# Nanobody variants against an Actinomycetes ABM domain-containing protein

The nanobody covers a surface of this Actinomycetes ABM domain-containing protein where helices lie beside β-strands. The patch mixes phenylalanine, leucine and valine side chains with polar and charged ones.

Target sequence: MFIFIDRMTVTGDLADYQRIIGRISEHMAAQPGFRTHRLYRNSKNPLEYVEIAEWENADLHKQATGQPGFREPLGELLKHATVEFATYEQVSGHDAAEVTR

Starting nanobody (VHH): QVQLVESGGGMVQPGGSLRLSCAASGFSIKGYILSWVRRAPGKGPEWVSTILEDGVTINYADSVKGRFTISRDNAKNTLYLQMNSLKPEDTALYYCAALNFGDLEYHWGQGTQVTVSS

Co-folded model of the target and the binder:
């Protein structure tokens, strides 16, 4: 499992940022190898967002980033946010017990 | 050692010009999206300009369009920002950034100070 985490600081119009990141997320969610993503906002800094994305492997993620659906809106995203990222591997995890009621 | 080092900042009068350089070492800027971002005192980061890997797809913030010119020289492994007609509001710490989403690499410089004052 391939984990991609990015931190974005919004530098432009917030509504435009949200629209652009939504376009990118919809495209990526349709690509081979996509598993999940979550976008979080810093509760004390409304201009700071963190995205956590899970993919089957790094090669499929790389293929997705080469597509026009990512490349075209990426230029617009960079006008509205700075981006810092790293990749991770899951070391451990726990989920809440399933509720079957 | 991977790093980006900005230079060329300094103090200049309104209407003056400066040329910033961002020299990369430990990696090739070929294949990277390159940006300039600035931070004025007491403010958050402000995007200035981006140049894509192809060297021809370029964007500027409205506040600098027509005054600033971004360029890259892959052979010299260096990003540039020519700043003309400088205004006091251009006073900031200027950072360069290199981003490669395909190879999942990014790098930031430590910044160079530009001060525009009478």
């Amino acid at each position: 499992m391939f984990i991609f985490i990015d931190r974005m600081t919004v530098t432009g119009d917030l509504a435009d940022y949200q629209r652009i990141i939504g376009r990118i997320s919809e495209h990526m969610a349709a690509q081979p190898g996509f598993r999940t993503h979550r976008l979080y906002r810093n509760s004390k800094n409304p201009l700071e967002y963190v995205e956590i994305a899970e993919w089957e492997n790094a090669d499929l993620h790389k293929q997705a980033t080469g597509q026009p659906g990512f490349r075209e809106p990426l230029g617009e995203l960079l006008k509205h946010a700075t981006v810092e990222f790293a990749t991770y591997e899951q070391v451990s995890g726990h989920d809440a017990a399933e509720v079957t009621r | 050692q991977v790093q980006l080092v900005e230079s060329g900042g300094g103090m200049v009068q309104p209407g003056g010009s400066l040329r910033l350089s961002c020299a990369a070492s430990g990696f090739s800027i070929k294949g990277y999206i390159l940006s300039w971002v600035r931070r004025a005192p007491g403010k958050g980061p402000e995007w200035v300009s981006t140049i894509l890997e192809d060297g021809v797809t370029i964007n500027y913030a409205d506040s600098v369009k027509g005054r600033f010119t971004i360029s890259r020289d892959n052979a010299k492994n260096t990003l540039y920002l020519q700043m003309n007609s400088l205004k006091p509001e251009d006073t900031a710490l200027y950072y360069c950034a290199a981003l490669n989403f395909g190879d999942l690499e990014y790098h930031w410089g430590q910044g160079t100070q530009v001060t525009v004052s009478s």

All structures and effects on binding described here come from computation, not measurement. Residues are numbered sequentially along each chain rather than by an antibody scheme. Each trial makes one mutation in the parent, meaning the best design so far, and is compared with that parent.

## 1. F101A

The CDR3 mutation F101A is expected to hurt, and the parent stays. F101 lies against target residues T65, F70, L74, V83 and F85, spanning helix and strand. The alanine variant cannot be placed reliably, so its contacts are unknown, but a methyl group probably leaves this largely hydrophobic site underfilled.

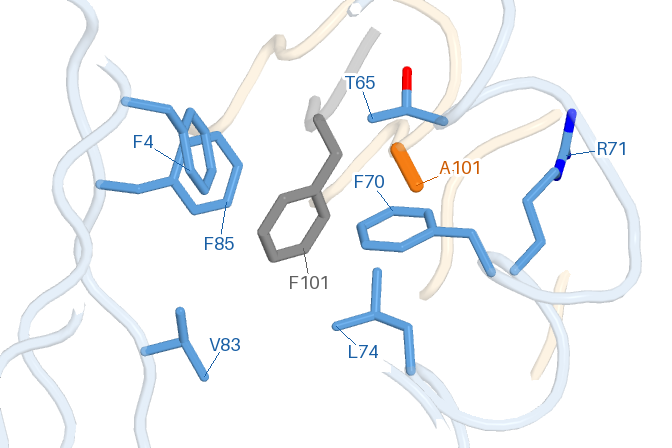
F101A among target residues F70, L74, V83 and F85, with the old side chain gray, the new one orange and the target's residues blue. These views use one predicted model apiece and draw its polar contacts as dashes; the description keeps to bonds found in a majority of the models.

## 2. Y106S

With Y106S in CDR3, the modelled interface improves greatly, and this variant becomes the parent. Serine keeps the tyrosine's contacts with target E84 and F85 and adds a hydrogen bond to the F85 backbone. Binder L99 also gains contact with target V83, and binder F101 with target L78. The smaller side chain may let the loop settle against the strand.

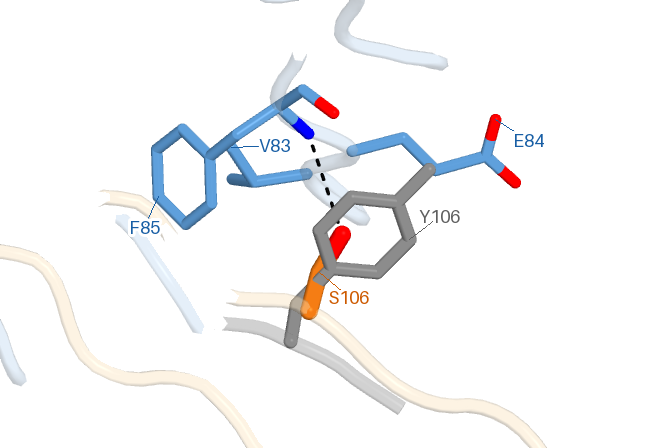
Y106S beside target V83, E84 and F85.

## 3. G102H

The modelled interface deteriorates with G102H in CDR3, so glycine stays. It only grazes target H61, K62 and T65, whereas histidine rests on T65 and hydrogen-bonds to it. These added contacts do not explain the result; the loop may need glycine's flexibility.

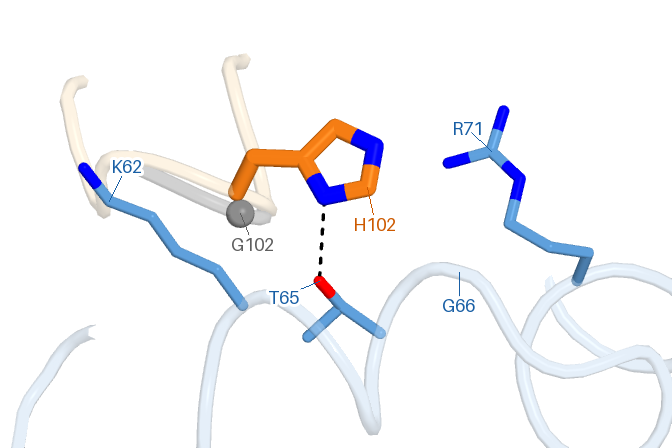
G102H near target K62, T65, G66 and R71.

## 4. F101Q

F101Q is expected to hurt and is dropped. Glutamine still reaches target F70, L74 and F85 but loses L78 and V83, and binder S106 no longer packs against target F85. A flexible polar amide is probably a poor substitute for a ring among these nonpolar side chains.

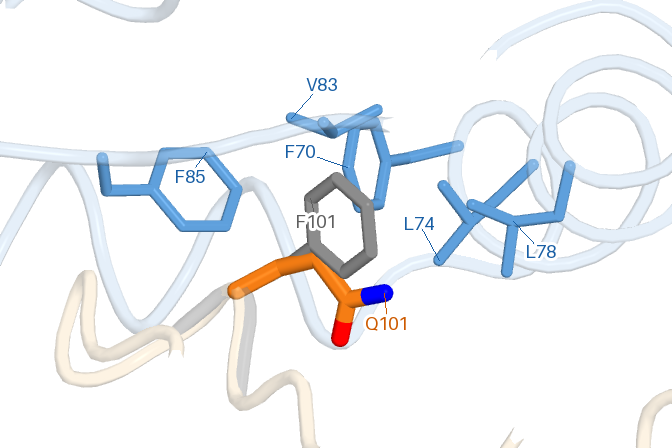
F101Q with target F70, L74, L78, V83 and F85.

## 5. D103E

D103E in CDR3 leaves the modelled interface about the same, and the parent is retained. Both acids form a salt bridge with target K62, and the longer glutamate also lies against it. The charge pair appears to tolerate either length.

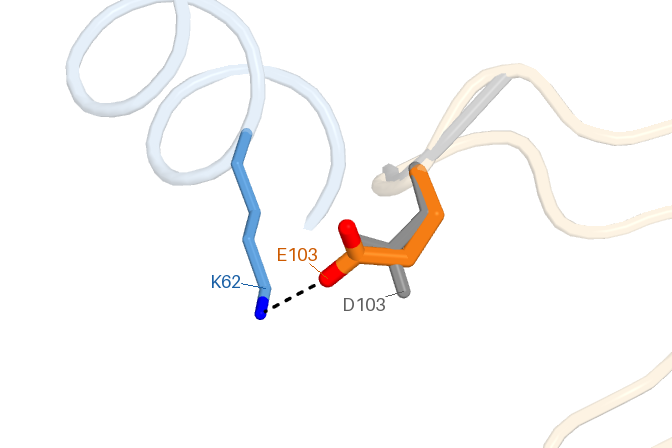
D103E next to target K62.

## 6. F101R

F101R makes the modelled interface deteriorate sharply and is discarded. Arginine keeps target L74 but gives up F70, L78, V83 and F85. It hydrogen-bonds to the backbone of target R71, with the two positive side chains close together, and the salt bridge from binder D103 to target K62 disappears. Lost hydrophobic packing and charge repulsion probably both contribute.

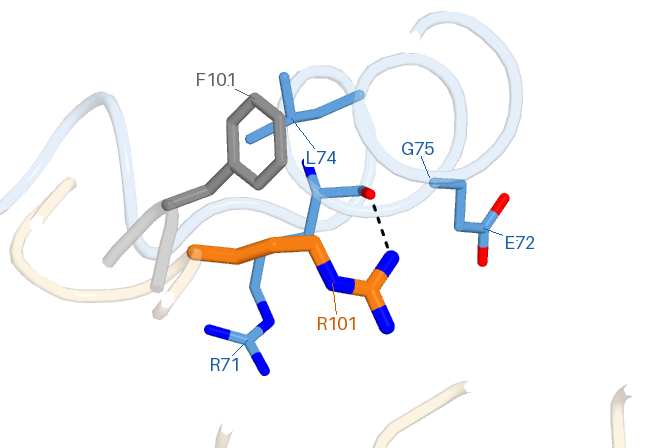
F101R near target R71, E72, L74 and G75, with the old binder overlaid on the new pose.

## 7. E105Q

Little change is predicted for E105Q in CDR3, so glutamate remains. Either side chain makes only glancing contact with target F85, which suggests that this charge matters little to the interface.

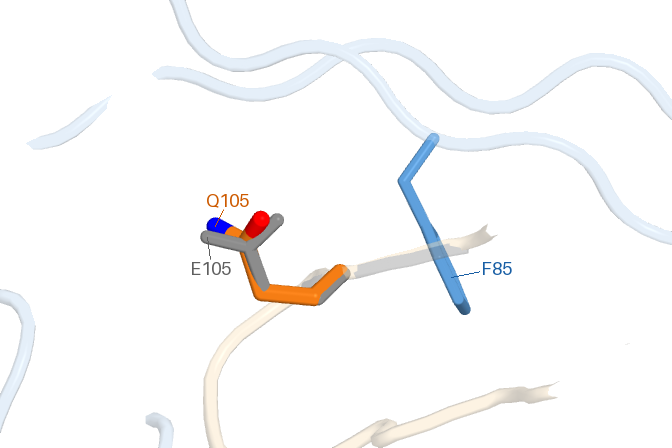
E105Q and target F85.

## 8. S106F

S106F is expected to hurt badly and is not kept. Serine contacts target E84 and F85 and hydrogen-bonds to the F85 backbone, while the variant has no dependable model to compare. Phenylalanine brings back the bulk of the starting tyrosine, and its side chain cannot make that bond, so it probably suits this spot in neither size nor chemistry.

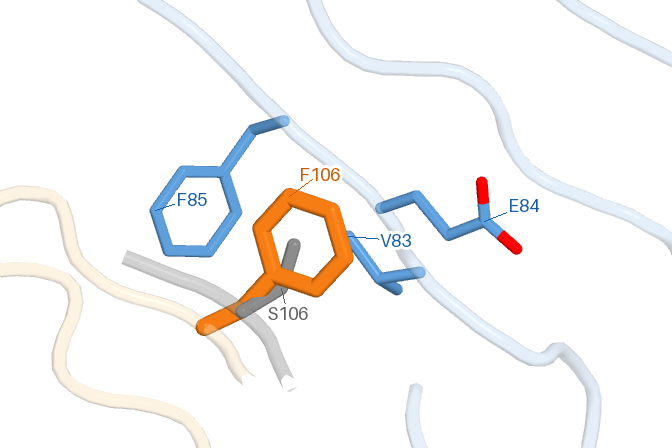
S106F alongside target V83, E84 and F85.

## 9. E53W

The modelled interface deteriorates markedly with the CDR2 mutation E53W, and the parent stands. Glutamate forms a salt bridge with target R71, whereas tryptophan leans on R71 and L74. The added nonpolar surface apparently cannot repay the loss of the charge pair.

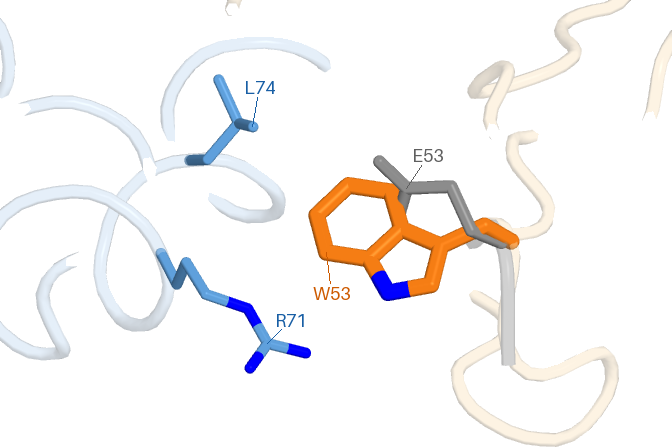
E53W beside target R71 and L74.

## 10. I33L

I33L in CDR1 is expected to hurt, so isoleucine stays. It touches both L74 and L78 on the target helix, while leucine reaches only L74. Binder W47 picks up target L78, but binder L99 loses target V83. As the two side chains are isomers, the position of the branch probably decides the fit.

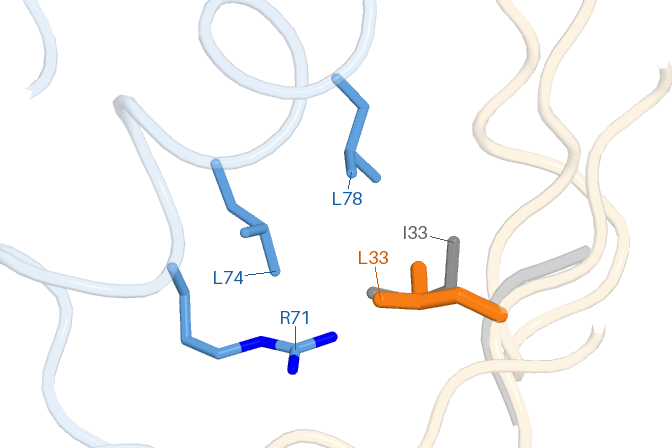
I33L with target R71, L74 and L78.

## 11. E53Y

With E53Y, the modelled interface deteriorates, and the mutation is set aside. Tyrosine lies against target R71 but cannot form glutamate's salt bridge. Both aromatic replacements fall short, which points to negative charge as the useful feature here.

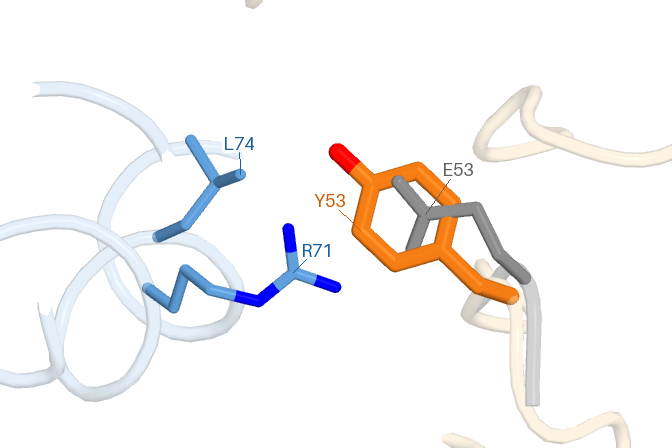
E53Y near target R71 and L74.

## 12. T50W

T50W in CDR2 is expected to help and is carried into the new parent. Threonine scarcely reaches target L78. Tryptophan covers target G75 and L78 and hydrogen-bonds to the G75 backbone, while binder L99 also gains contact with L78. Glycine has no side chain, so it probably leaves room for the broad indole ring to approach the helix backbone.

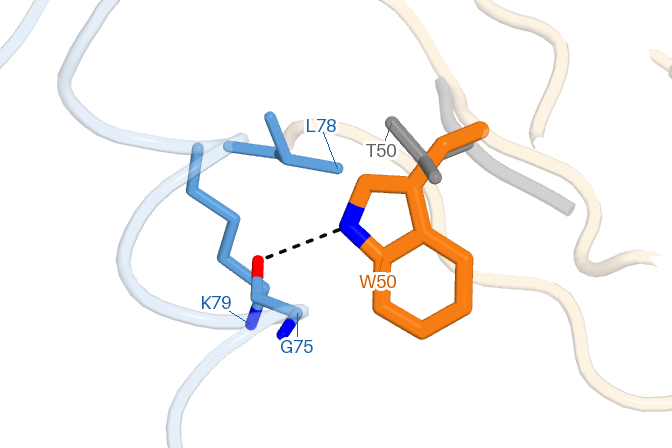
T50W beside target G75, L78 and K79.

## 13. L104A

The modelled interface improves with L104A in CDR3, and this variant takes over as parent. Leucine contacts target F2, F4, H61, F85 and T87, of which alanine keeps only F4. Elsewhere, binder P45 gains target T82 and binder L99 gains target F85, while binder F101 loses target V83. The contacts alone do not explain the improvement, though leucine may crowd the strands.

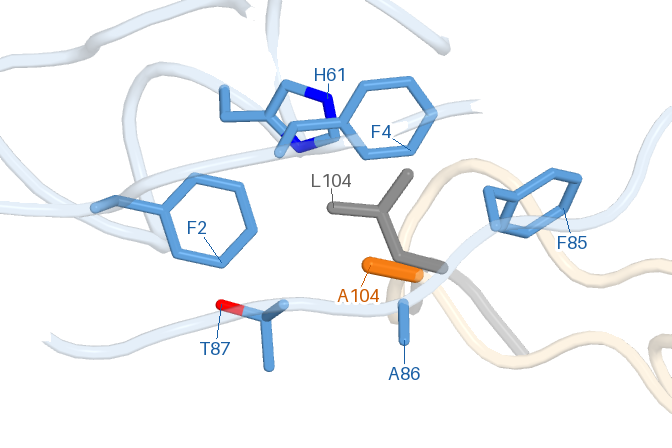
L104A among target F2, F4, H61, F85 and T87.

## 14. F101Y

F101Y is predicted to be roughly neutral, and the parent keeps phenylalanine. Tyrosine holds on to target F70, L74 and F85, and trades L78 for F4 and T65. Set against alanine, glutamine and arginine, this suggests that the aromatic ring is what counts and that a hydroxyl is tolerated.

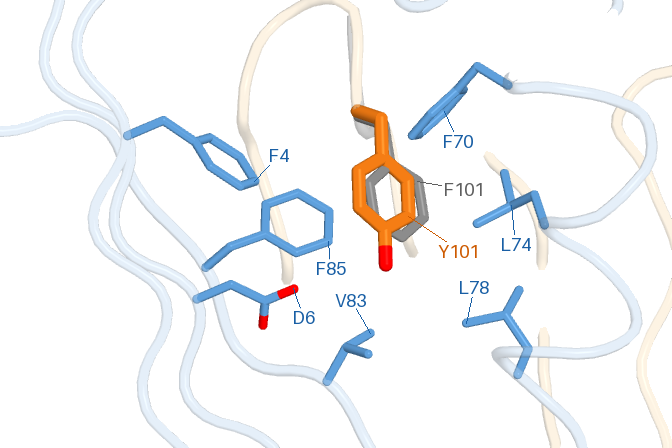
F101Y with target F4, F70, L74, L78 and F85.

## 15. S106A

S106A is expected to hurt, so serine remains. Alanine still touches target F85 but has no hydroxyl to bond with its backbone. Contacts shift elsewhere too, including a new one between binder N59 and target K79. Small size alone seems insufficient, and the hydrogen bond probably supplies part of serine's advantage.

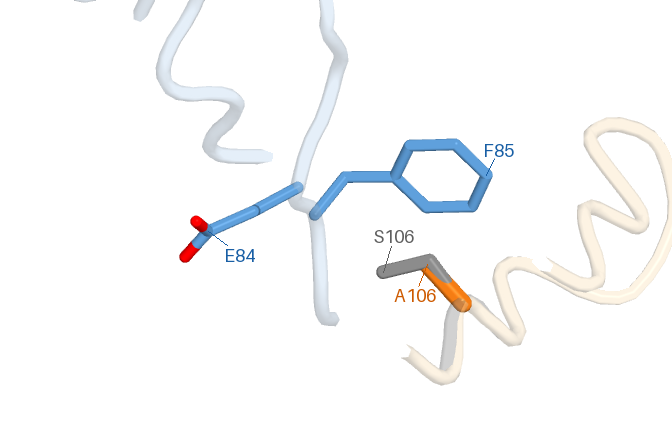
S106A next to target E84 and F85.

## 16. S106H

The modelled interface deteriorates severely with S106H, which is dropped. Histidine keeps both the packing and the backbone hydrogen bond at target F85, and also touches E84. However, binder W108 loses its hydrogen bond to the backbone of target V83, and binder L99 and F101 lose target V83 and L78, respectively. As with tyrosine and phenylalanine, the ring may be too bulky for the neighbouring residues to seat well.

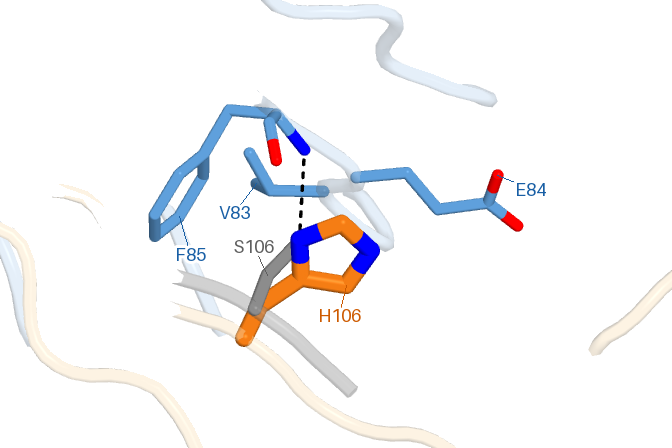
S106H beside target V83, E84 and F85.

## 17. I33E

I33E is expected to hurt considerably, and the parent is unchanged. Glutamate abandons isoleucine's packing against target L74 and L78 and pairs with target R71. Binder E53 loses its own salt bridge to that arginine, and binder W50 loses its hydrogen bond to target G75. The new charge pair appears merely to displace an existing one, at the cost of hydrophobic contact.

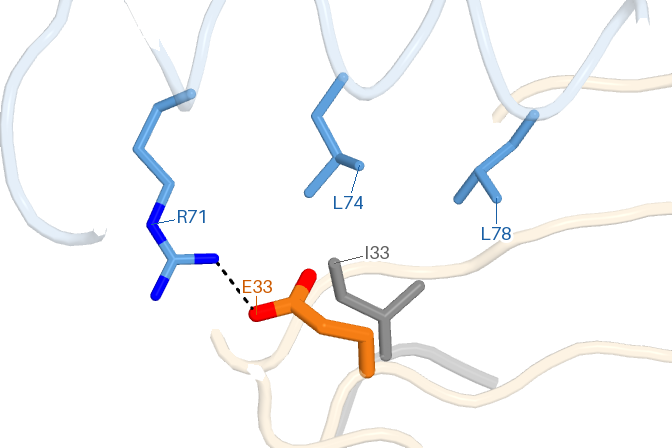
I33E near target R71, L74 and L78.

## 18. A104E

A104E causes a large deterioration in the modelled interface, so alanine stays. The contact with target F4 gives way to hydrogen bonds between the binder's backbone and target T87. The acid itself gains no salt bridge, and placing an unpaired charge near the target's phenylalanines is probably costly.

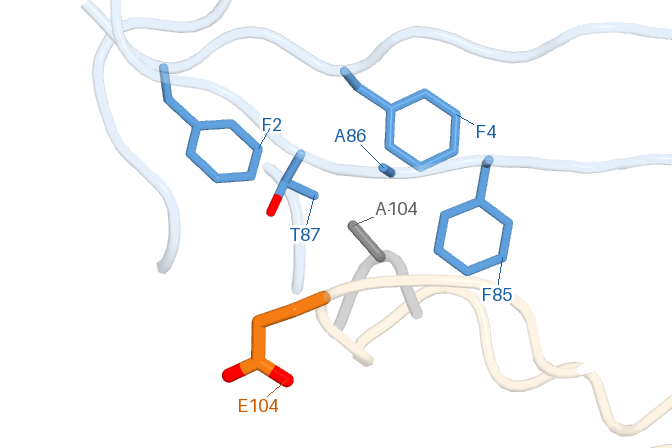
A104E among target F2, F4, F85 and T87.

## 19. E105L

The modelled interface is essentially unchanged by E105L, and the mutation is not adopted. Like glutamate, leucine only brushes target F85. Acidic, neutral polar and hydrophobic side chains fare alike here, as expected for a position at the fringe of the site.

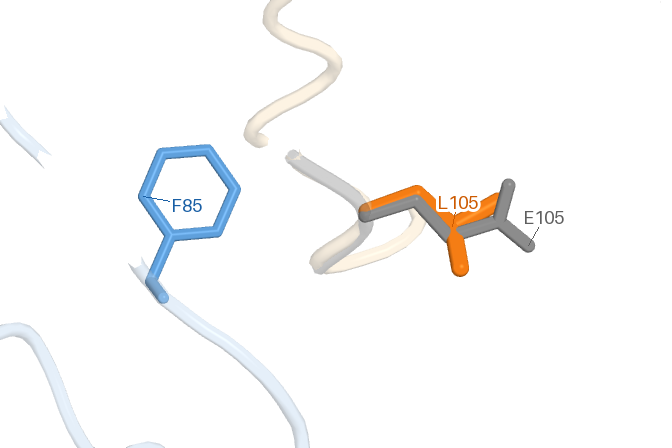
E105L and target F85.

## The best design and what the target wants

The best design is the variant from trial 13, which carries T50W, L104A and Y106S. Its interface is predicted with confidence and ranks far above that of the starting nanobody.

Final sequence: QVQLVESGGGMVQPGGSLRLSCAASGFSIKGYILSWVRRAPGKGPEWVSWILEDGVTINYADSVKGRFTISRDNAKNTLYLQMNSLKPEDTALYYCAALNFGDAESHWGQGTQVTVSS

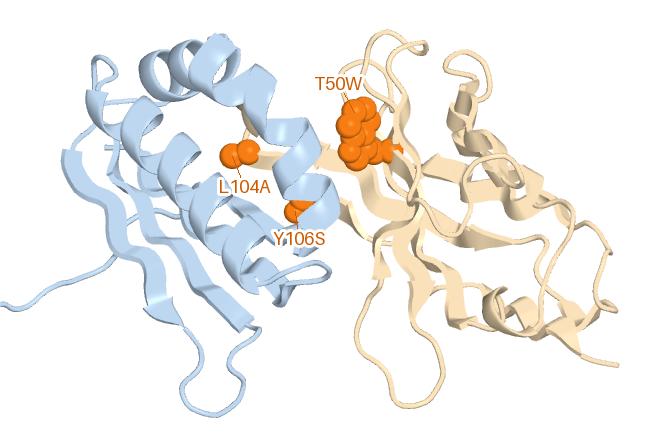
The whole final complex, with the target pale blue, the binder pale orange and the side chains that differ from the start shown as orange spheres.

The predictions favor a well-fitted hydrophobic centre. Binder position 101 needs an aromatic ring, phenylalanine or tyrosine, against target F70, L74 and F85. Isoleucine at 33 covers target L74 and L78, and tryptophan at 50 lies over target G75 and L78, with a hydrogen bond to the helix backbone. Around this centre, acids meet the target's basic residues: glutamate at 53 pairs with R71, and aspartate or glutamate at 103 pairs with K62.

Along the target's strands, the predictions favor small binder side chains: alanine at 104, and serine at 106, where the hydroxyl can bond to the backbone of target F85. Glycine is preferred to histidine at 102, while 105 accepts every side chain tried. Binder L99 and the framework residues V37, P45, W47 and W108 also contact the target, although their preferences are untested.

The changes to avoid, according to the predictions, are replacing the ring at 101 with a small, polar or positive side chain, altering the branching or adding an acid at 33, trading the acid at 53 for an aromatic residue, putting bulk or an acid at 104, and placing a ring at 106.